User: A leucine in a loop of the putative HNH nuclease YajD sits amid the residues this nanobody covers. What surrounds it? Here are the sequences, the target's possibly a single domain.

Target: MSKKICNYSGCANLIKLNETYCSKHSLNKNKERHKNYKVRRKDKDEQAFYNSKEWHIVRTNIIARDLGLCKVCLSKNRIRVADVVHHIIELKESRELGLRTSNLLSLCNSCHQEIHAKYRKGMVTKRNTQEELLKLIPKG

Starting nanobody: EVQLVESGGGQVETGGSLRLSCQASGSLLSNMALAWFRQRPGKEREFVATIPSITLIATYGSSVKGRFTISRDNAKSTVYLQMNSLKPEDTAVYYCYAFQGGTRSWGQGTQVTVSS

Folding the sequences together gives this model.
């Protein structure tokens, strides 16, 4: 049976290949457990947002506002079915704007992918893209 | 499924006015999105005006803003398009459109012809 060294820095204890730490250092799981808890908590918070009654109501209203059509395609005189409701200012940037109708826009998958690619190019490109999308929101 | 029937199209002189009507069969719900589109000769179908719900403000395509007005009368299950200051470039087939619950409905279209 092959053995390996405990993954704790500086430890020489031998453990089974299916183990990560020896019995003495299994408490290093606390650091990994704490990191995983933070990631899991963020996923839970976003999951709770997208599962909320308020989001479903707002999403339905935005799809109806946008005629069930991609607003970017419509601005180019093309009729394309919407697939998603996009946060112009992303949810991770501002939870306060998460339900704000002036921050929500219906898009087809193709336009949604193109917009995300532009957001990844840098902050100047992202801000310019957000400004262009805001022009497609009806003024109230 | 909502069925839509347009009426009120016809021939009119430049500078004139027309009012299009779109009669909906079945329930016309307050959350139903309603719109007019048009197709000019040799062009793709383009957006004209929408009134997304009874609580939201109407919006218009840039070429018709200030000249056209969309309205709805839920009691009569009817959508209207008031067209003023008509130009030859407004010549098109005008289509009524409804969207509700993931379902899209188109009318058959009504011809508007604006002569010089």
């Amino acid at each position: 049976m092959s053995k390996k060294i405990c993954n704790y820095s500086g430890c020489a204890n031998l453990i089974k290949l299916n183990e990560t730490y020896c019995s003495k250092h299994s408490l290093n799981k606390n650091k990994e457990r704490h990191k995983n808890y933070k990631v899991r908590r963020k996923d839970k918070d976003e999951q709770a947002f997208y599962n909320s009654k308020e989001w479903h109501i707002v999403r339905t209203n935005i799809i109806a506002r946008d005629l069930g059509l991609c607003k970017v395609c419509l601005s180019k005189n093309r009729i394309r079915v919407a697939d998603v409701v996009h946060h112009i200012i992303e949810l991770k940037e501002s939870r306060e704007l998460g339900l704000r109708t002036s921050n929500l826009l219906s898009l087809c998958n193709s336009c949604h992918q193109e917009i995300h690619a532009k957001y990844r190019k840098g902050m100047v490109t992202k801000r310019n893209t957000q400004e262009e999308l805001l022009k497609l929101i009806p003024k109230g | 499924e909502v069925q839509l029937v347009e009426s009120g199209g016809g021939q009119v002189e430049t500078g004139g006015s027309l009012r299009l009507s779109c009669q909906a069969s079945g329930s016309l719900l307050s959350n139903m999105a309603l719109a007019w589109f048009r197709q000019r000769p040799g062009k793709e179908r383009e957006f004209v005006a929408t009134i997304p719900s009874i609580t939201l403000i109407a919006t218009y395509g840039s070429s018709v803003k200030g000249r056209f007005t969309i309205s709805r009368d839920n009691a009569k299950s009817t959508v209207y398009l008031q067209m003023n200051s008509l130009k030859p470039e407004d010549t098109a087939v005008y289509y009524c459109y409804a969207f509700q619950g993931g379902t899209r409905s188109w009318g058959q279209g009504t011809q508007v012809t604006v002569s010089s």

Model: That is the target's Leu67, which lies between a helical stretch (Ile63, Ala64, Arg65) and Gly68 and Leu69. The site extends to Leu74, Asn77, Ile79, Val81 and the C-terminal Pro138, Lys139 and Gly140. Numbering is sequential along each chain, with no antibody scheme. All structures and outcomes here are computed, not measured. Each variant is built on and compared with the best design so far, the incumbent.

User: What does A33Q+R104H do? The binder's Ala33, in CDR1, rests on the target's Ala64, and Arg104, in CDR3, on Val81.

Model: The pair is predicted to boost binding and becomes the incumbent. Gln33 stays on Ala64, His104 meets Gly68 as well as Val81, and the binder's Tyr97 gains Leu69. A compact ring may fit this loop better than a long arginine, though neither change is tested alone.

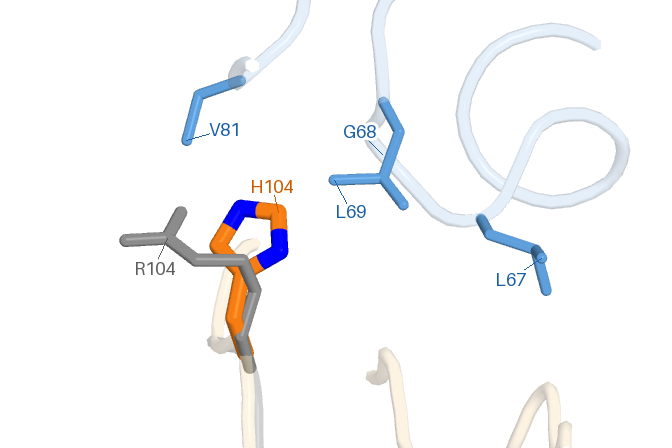
R104H by target Leu67, Gly68, Leu69 and Val81, with the old side chain gray, the new one orange and the target blue. Only one of the repeated predictions is pictured each time, with dashes for its possible hydrogen bonds; some don't hold up in repeat predictions, and the text doesn't count them.

User: And S53H? Ser53, in CDR2, has no lasting contact with the target.

Model: Predicted binding is about unchanged, so the incumbent stays. His53 makes no steady contact either, which probably explains the indifference.

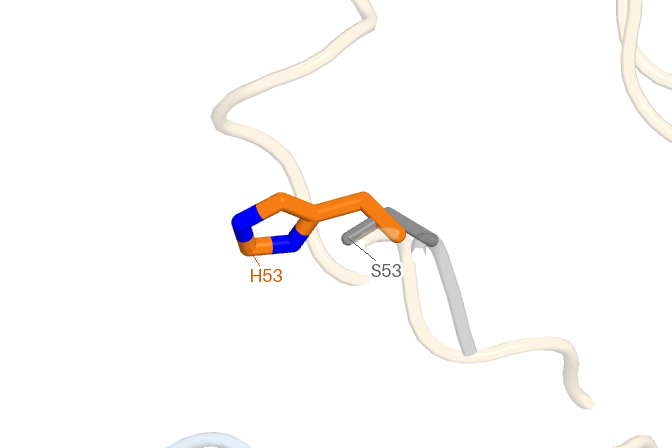
S53H, with no target residue near enough to draw.

User: What about Q33L, where the binder's glutamine lies against the target's Ala64?

Model: It is predicted to diminish binding sharply, and no reliable complex emerges. Since alanine and glutamine both fit, leucine's branching closer to the backbone may make it too wide here.

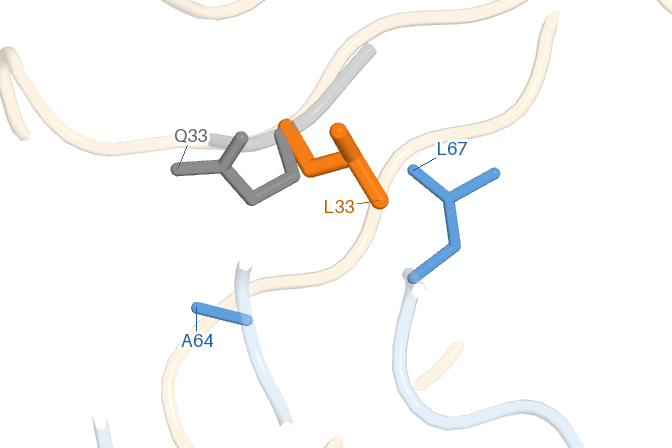
Q33L overlaid on the earlier pose, beside target Ala64 and Leu67.

User: Thr50, in CDR2, touches the target's Leu67. How does T50F fare?

Model: This change is predicted to diminish binding greatly, leaving the nanobody's placement uncertain. An aromatic ring could suit a leucine chemically, but probably lacks room where the small threonine sits.

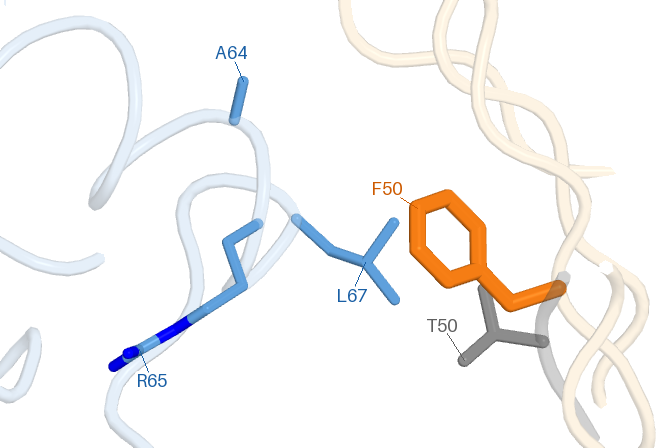
T50F near target Ala64, Arg65 and Leu67.

User: And T50L+F99I? Besides Thr50 on Leu67, this alters CDR3's Phe99, which spans the target's Ile63, Ala64, Leu67 and Gly68.

Model: Together they are predicted to diminish binding severely, with no dependable pose. Leucine may crowd position 50, or isoleucine may cover less than the flat ring does.

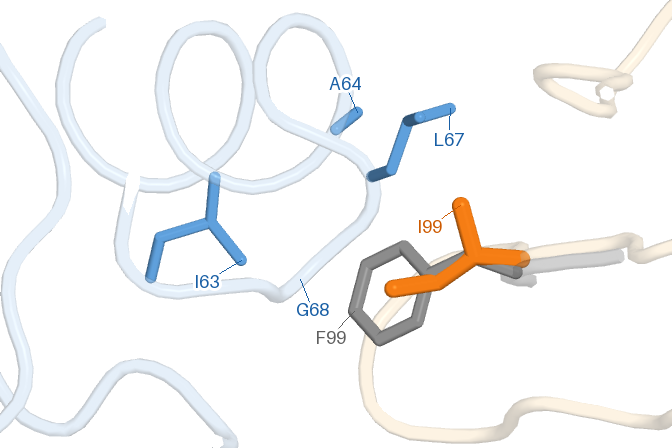
F99I overlaid on the earlier pose, with target Ile63, Ala64, Leu67 and Gly68.

User: What of T50V+T59N? Thr50 meets Leu67, while Thr59, also in CDR2, grazes the target's Pro138.

Model: The variant is predicted to diminish binding by a wide margin. Yet Val50 still meets Leu67, and Asn59 brushes Pro138 and Lys139, so the contacts don't explain it. Valine has threonine's shape without its hydroxyl, which might matter, but Asn59 could equally be responsible.

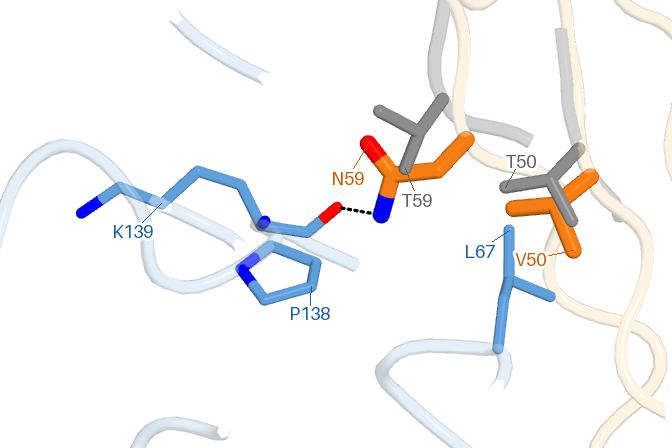
T50V and T59N with target Leu67, Pro138 and Lys139.

User: How about I57Y+Y97N+H104F? Ile57, in CDR2, touches the target's Gly140. Tyr97, in CDR3, hydrogen-bonds to the Leu67 backbone and lies against Leu67 and Leu69. His104 covers Gly68 and Val81.

Model: These are predicted to diminish binding steeply, and the complex cannot be placed with confidence. Asparagine is probably too short to replace tyrosine's bond and packing, though the other changes may contribute.

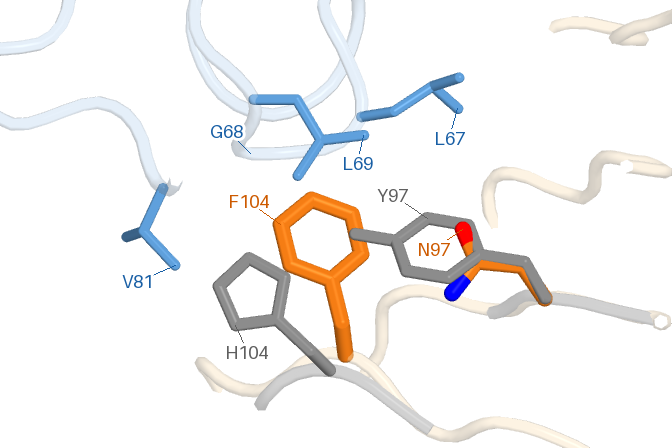
Y97N and H104F overlaid on the earlier pose, with target Leu67, Gly68, Leu69 and Val81.

User: And T59R+Y97L+H104F, replacing the binder's light touch on Pro138, its tyrosine on Leu67 and Leu69, and its histidine on Gly68 and Val81?

Model: This set is predicted to diminish binding heavily, again without a trustworthy pose. Leucine is hydrophobic, but its side chain cannot hydrogen-bond. That is a plausible cause, although Arg59 and Phe104 are not ruled out.

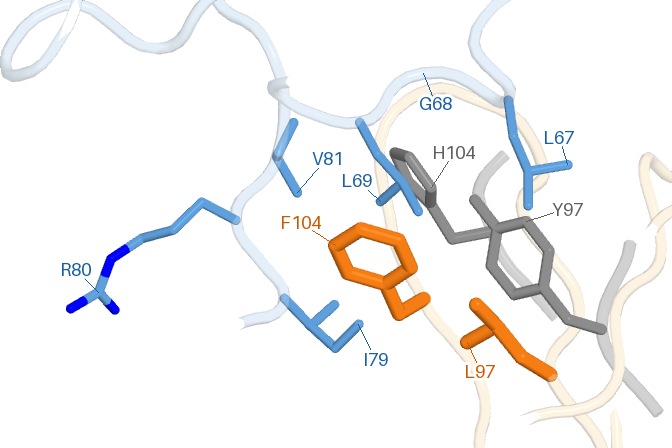
Y97L and H104F near target Leu67, Gly68, Leu69, Ile79 and Val81.

User: What does Y97K do alone, at that same contact with the target's Leu67 and Leu69?

Model: By itself it is predicted to diminish binding drastically, and no convincing pose remains. Lysine can donate a hydrogen bond, but would put a charge and a flexible chain against two leucines. Tyrosine likely suits them by combining a nonpolar ring with a hydroxyl.

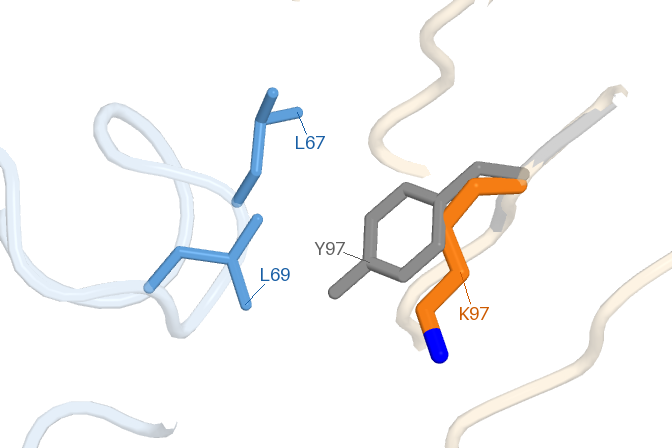
Y97K overlaid on the earlier pose, beside target Leu67 and Leu69.

User: What about Q33F+I57T? The binder's Gln33 sits on Ala64 and its Ile57 on Gly140.

Model: The two are predicted to diminish binding strongly, with the docking left unresolved. Phenylalanine may be too wide at 33, as suspected for leucine, while threonine offers the target's tail less nonpolar surface.

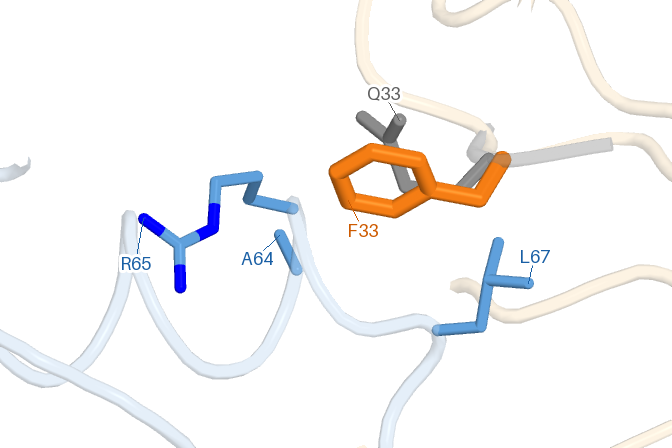
Q33F overlaid on the earlier pose, near target Ala64, Arg65 and Leu67.

User: And P52D? Pro52, in CDR2, touches the target's Arg65 in the starting design but has no steady contact in the incumbent.

Model: It is predicted to boost binding, and this variant becomes the incumbent. Asp52 only brushes Arg65. A negative charge near that arginine may help, though no salt bridge is evident, and losing proline could also relax the loop.

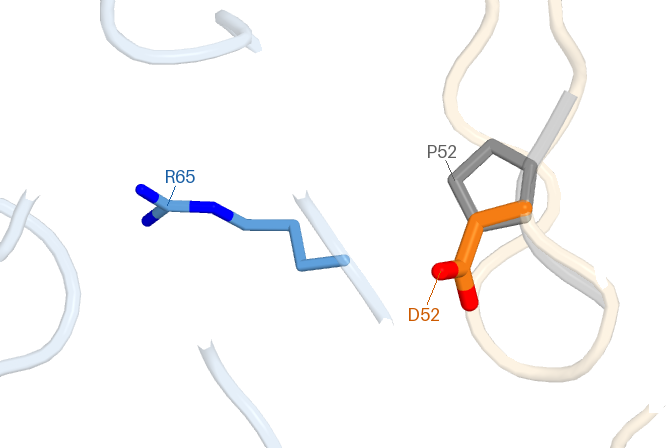
P52D beside target Arg65, with the old binder overlaid on the new pose.

User: The binder's Ala35, in CDR1, and Thr50 both touch the target's Leu67. What happens with A35K+T50G?

Model: That combination is predicted to diminish binding sharply, and yields no credible complex. Lysine would bring bulk and charge against the leucine while glycine removes a packing surface, so either could spoil the pocket.

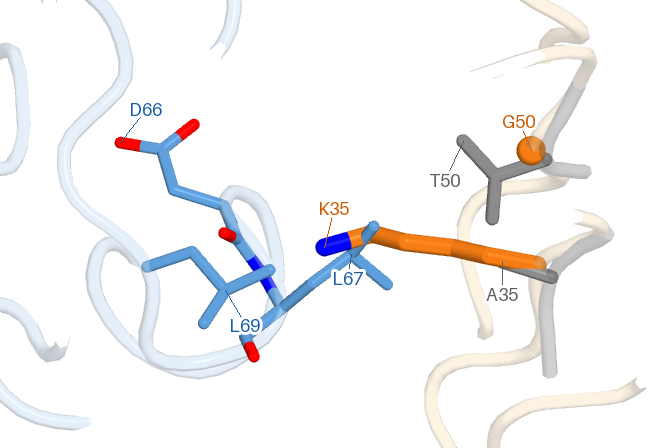
A35K and T50G overlaid on the earlier pose, with target Asp66, Leu67 and Leu69.

User: And A35V+F99P, with Ala35 on Leu67 and Phe99 across Ile63, Ala64, Leu67 and Gly68?

Model: They are predicted to diminish binding greatly, with no settled pose. Valine may crowd the target's leucine, and proline both removes the ring and constrains the CDR3 backbone. Their effects can't be separated.

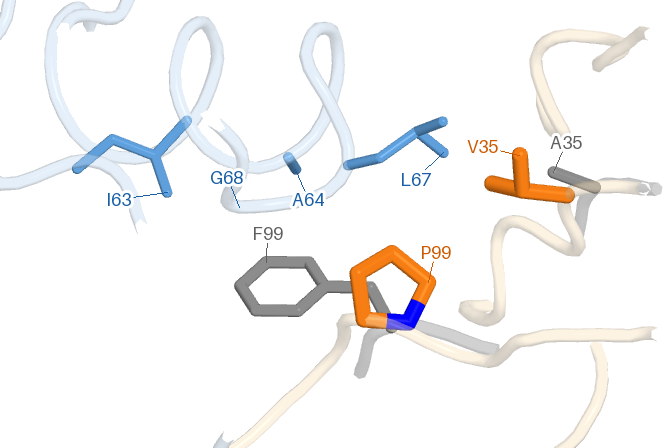
A35V and F99P overlaid on the earlier pose, with target Ile63, Ala64, Leu67 and Gly68.

User: How does T59N+F99V do? Thr59 skims the target's Pro138, and Phe99 covers the patch around Leu67.

Model: The variant is predicted to diminish binding severely. The nanobody docks differently, with Val99 on the target's Asn77 and Ile79 and Asn59 making no steady contact. The broad ring may help hold the original orientation, though Asn59 clouds that inference.

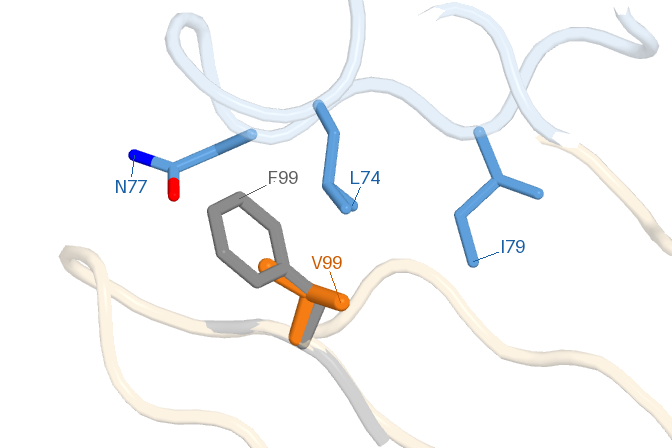
F99V with target Leu74, Asn77 and Ile79, the old binder overlaid on the new pose.

User: What about T50L+I57L+T103S? Thr50 touches Leu67, Ile57 touches Gly140, and Thr103, in CDR3, has no steady partner.

Model: The trio is predicted to diminish binding steeply. Leu50 keeps Leu67, but neither Leu57 nor Ser103 holds a contact. In the binder's framework, Phe37 gains Leu67, while Glu46 loses Asn77 and Phe47 loses Leu74. A larger residue at 50 may nudge the whole face out of place.

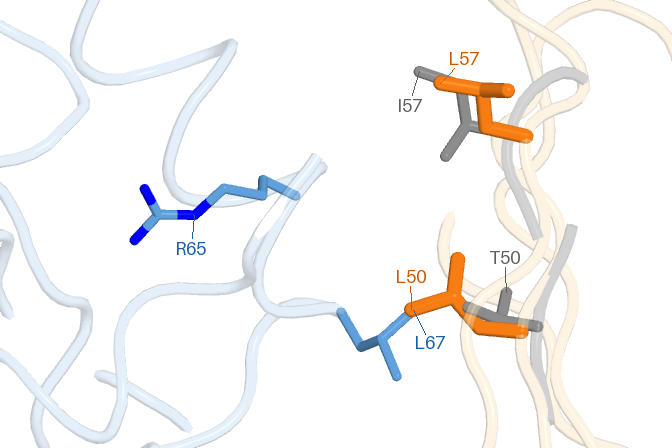
T50L and I57L with target Arg65 and Leu67, the old binder overlaid on the new pose.

User: And M32V+A58K+S105D? These lie in CDR1, CDR2 and CDR3 respectively, and none of the old residues steadily touches the target.

Model: The set is predicted to boost binding and takes over as incumbent. Lys58 grazes the target's Lys139, while Val32 and Asp105 make no lasting contact. The contacts don't account for the gain; loop shape or overall charge distribution might.

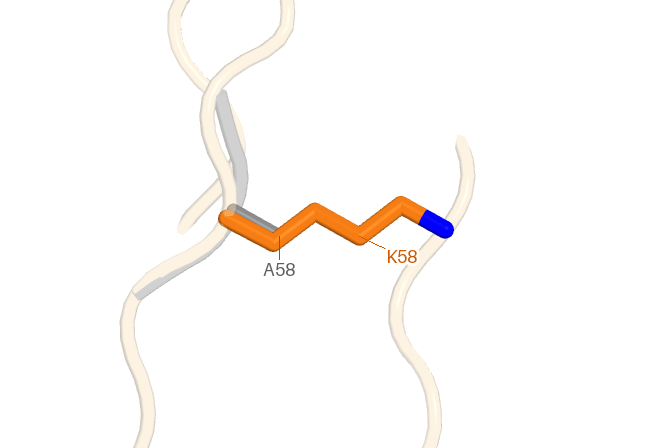
A58K, with no target residue near enough to draw.

User: What does Q33G+T50R+D52V do? The binder's Gln33 rests on Ala64, Thr50 meets Leu67, and Asp52 brushes Arg65.

Model: It is predicted to diminish binding heavily. Arg50 touches Leu67 and hydrogen-bonds to the Arg65 backbone, but Gly33 only skims Ala64 and Leu67, Val52 has no steady contact, and the binder's Glu46 loses Asn77. One new bond apparently cannot offset looser packing and the loss of the aspartate.

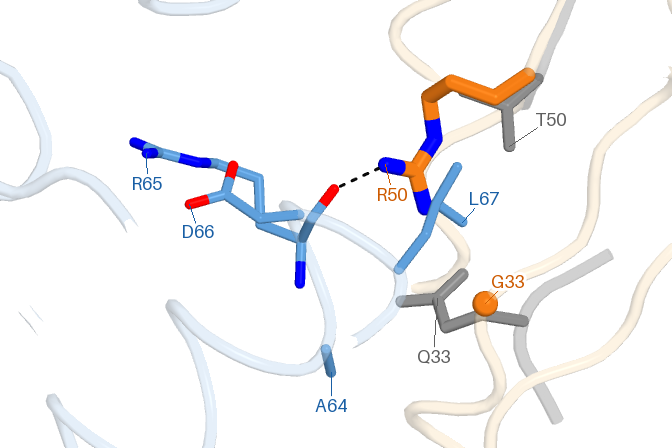
Q33G and T50R with target Ala64, Arg65, Asp66 and Leu67, the old binder overlaid on the new pose.

User: And I57D+Y97V+F99Y? Ile57 now lies along the target's Pro138, Lys139 and Gly140, Tyr97 holds Leu67 and Leu69, and Phe99 spans Ile63, Ala64, Leu67 and Gly68.

Model: These changes are predicted to diminish binding drastically, leaving no reliable pose. Losing Tyr97 could be enough, as Y97K suggests, so this says little about aspartate at 57 or tyrosine at 99.

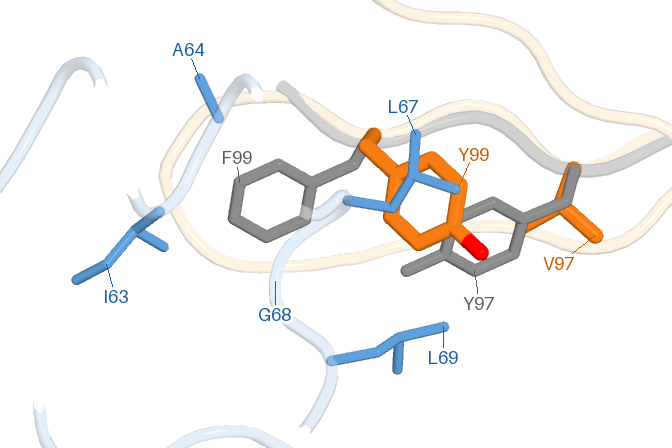
Y97V and F99Y overlaid on the earlier pose, with target Ile63, Ala64, Leu67, Gly68 and Leu69.

User: Which design comes out best overall?

Model: The one carrying M32V+A33Q+P52D+A58K+R104H+S105D. It is predicted to boost binding greatly over the start, and its interface is modelled with confidence.

Final nanobody: EVQLVESGGGQVETGGSLRLSCQASGSLLSNVQLAWFRQRPGKEREFVATIDSITLIKTYGSSVKGRFTISRDNAKSTVYLQMNSLKPEDTAVYYCYAFQGGTHDWGQGTQVTVSS

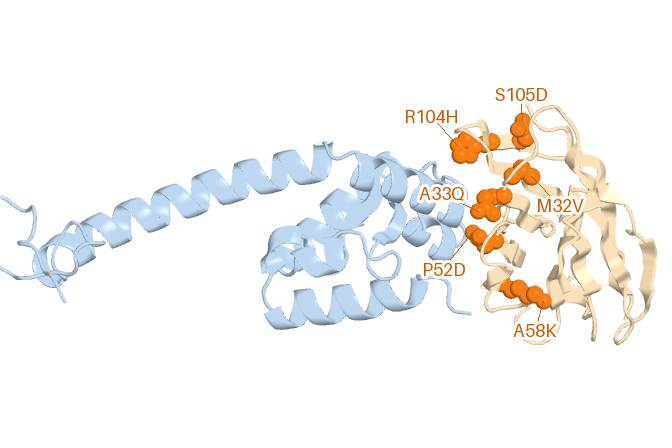
The final complex, target pale blue and binder pale orange, with side chains that differ from the start as orange spheres.

User: What does this target want from a binder?

Model: The predictions favor a close-fitting pocket around the target's Leu67: small side chains at binder positions 35 and 50, here alanine and threonine, Tyr97 for packing and the backbone hydrogen bond, and Phe99 reaching across to the helix. Single changes support Thr50 and Tyr97, whereas Ala35 and Phe99 are changed only in combinations.

Around that pocket, the favored design has Gln33 on Ala64, His104 on Gly68 and Ile57 along the target's tail. Its framework residues Phe37, Arg45, Glu46, Phe47 and Trp106 cover the target's Leu74, Asn77 and Ile79, though no variant tests them.

The predicted gains come from the rim and beyond, including an aspartate at 52 near Arg65. The predictions argue against wide hydrophobic residues at 33, bulk at 50 and replacing Tyr97, and more tentatively against enlarging Ala35 or giving up the ring at 99.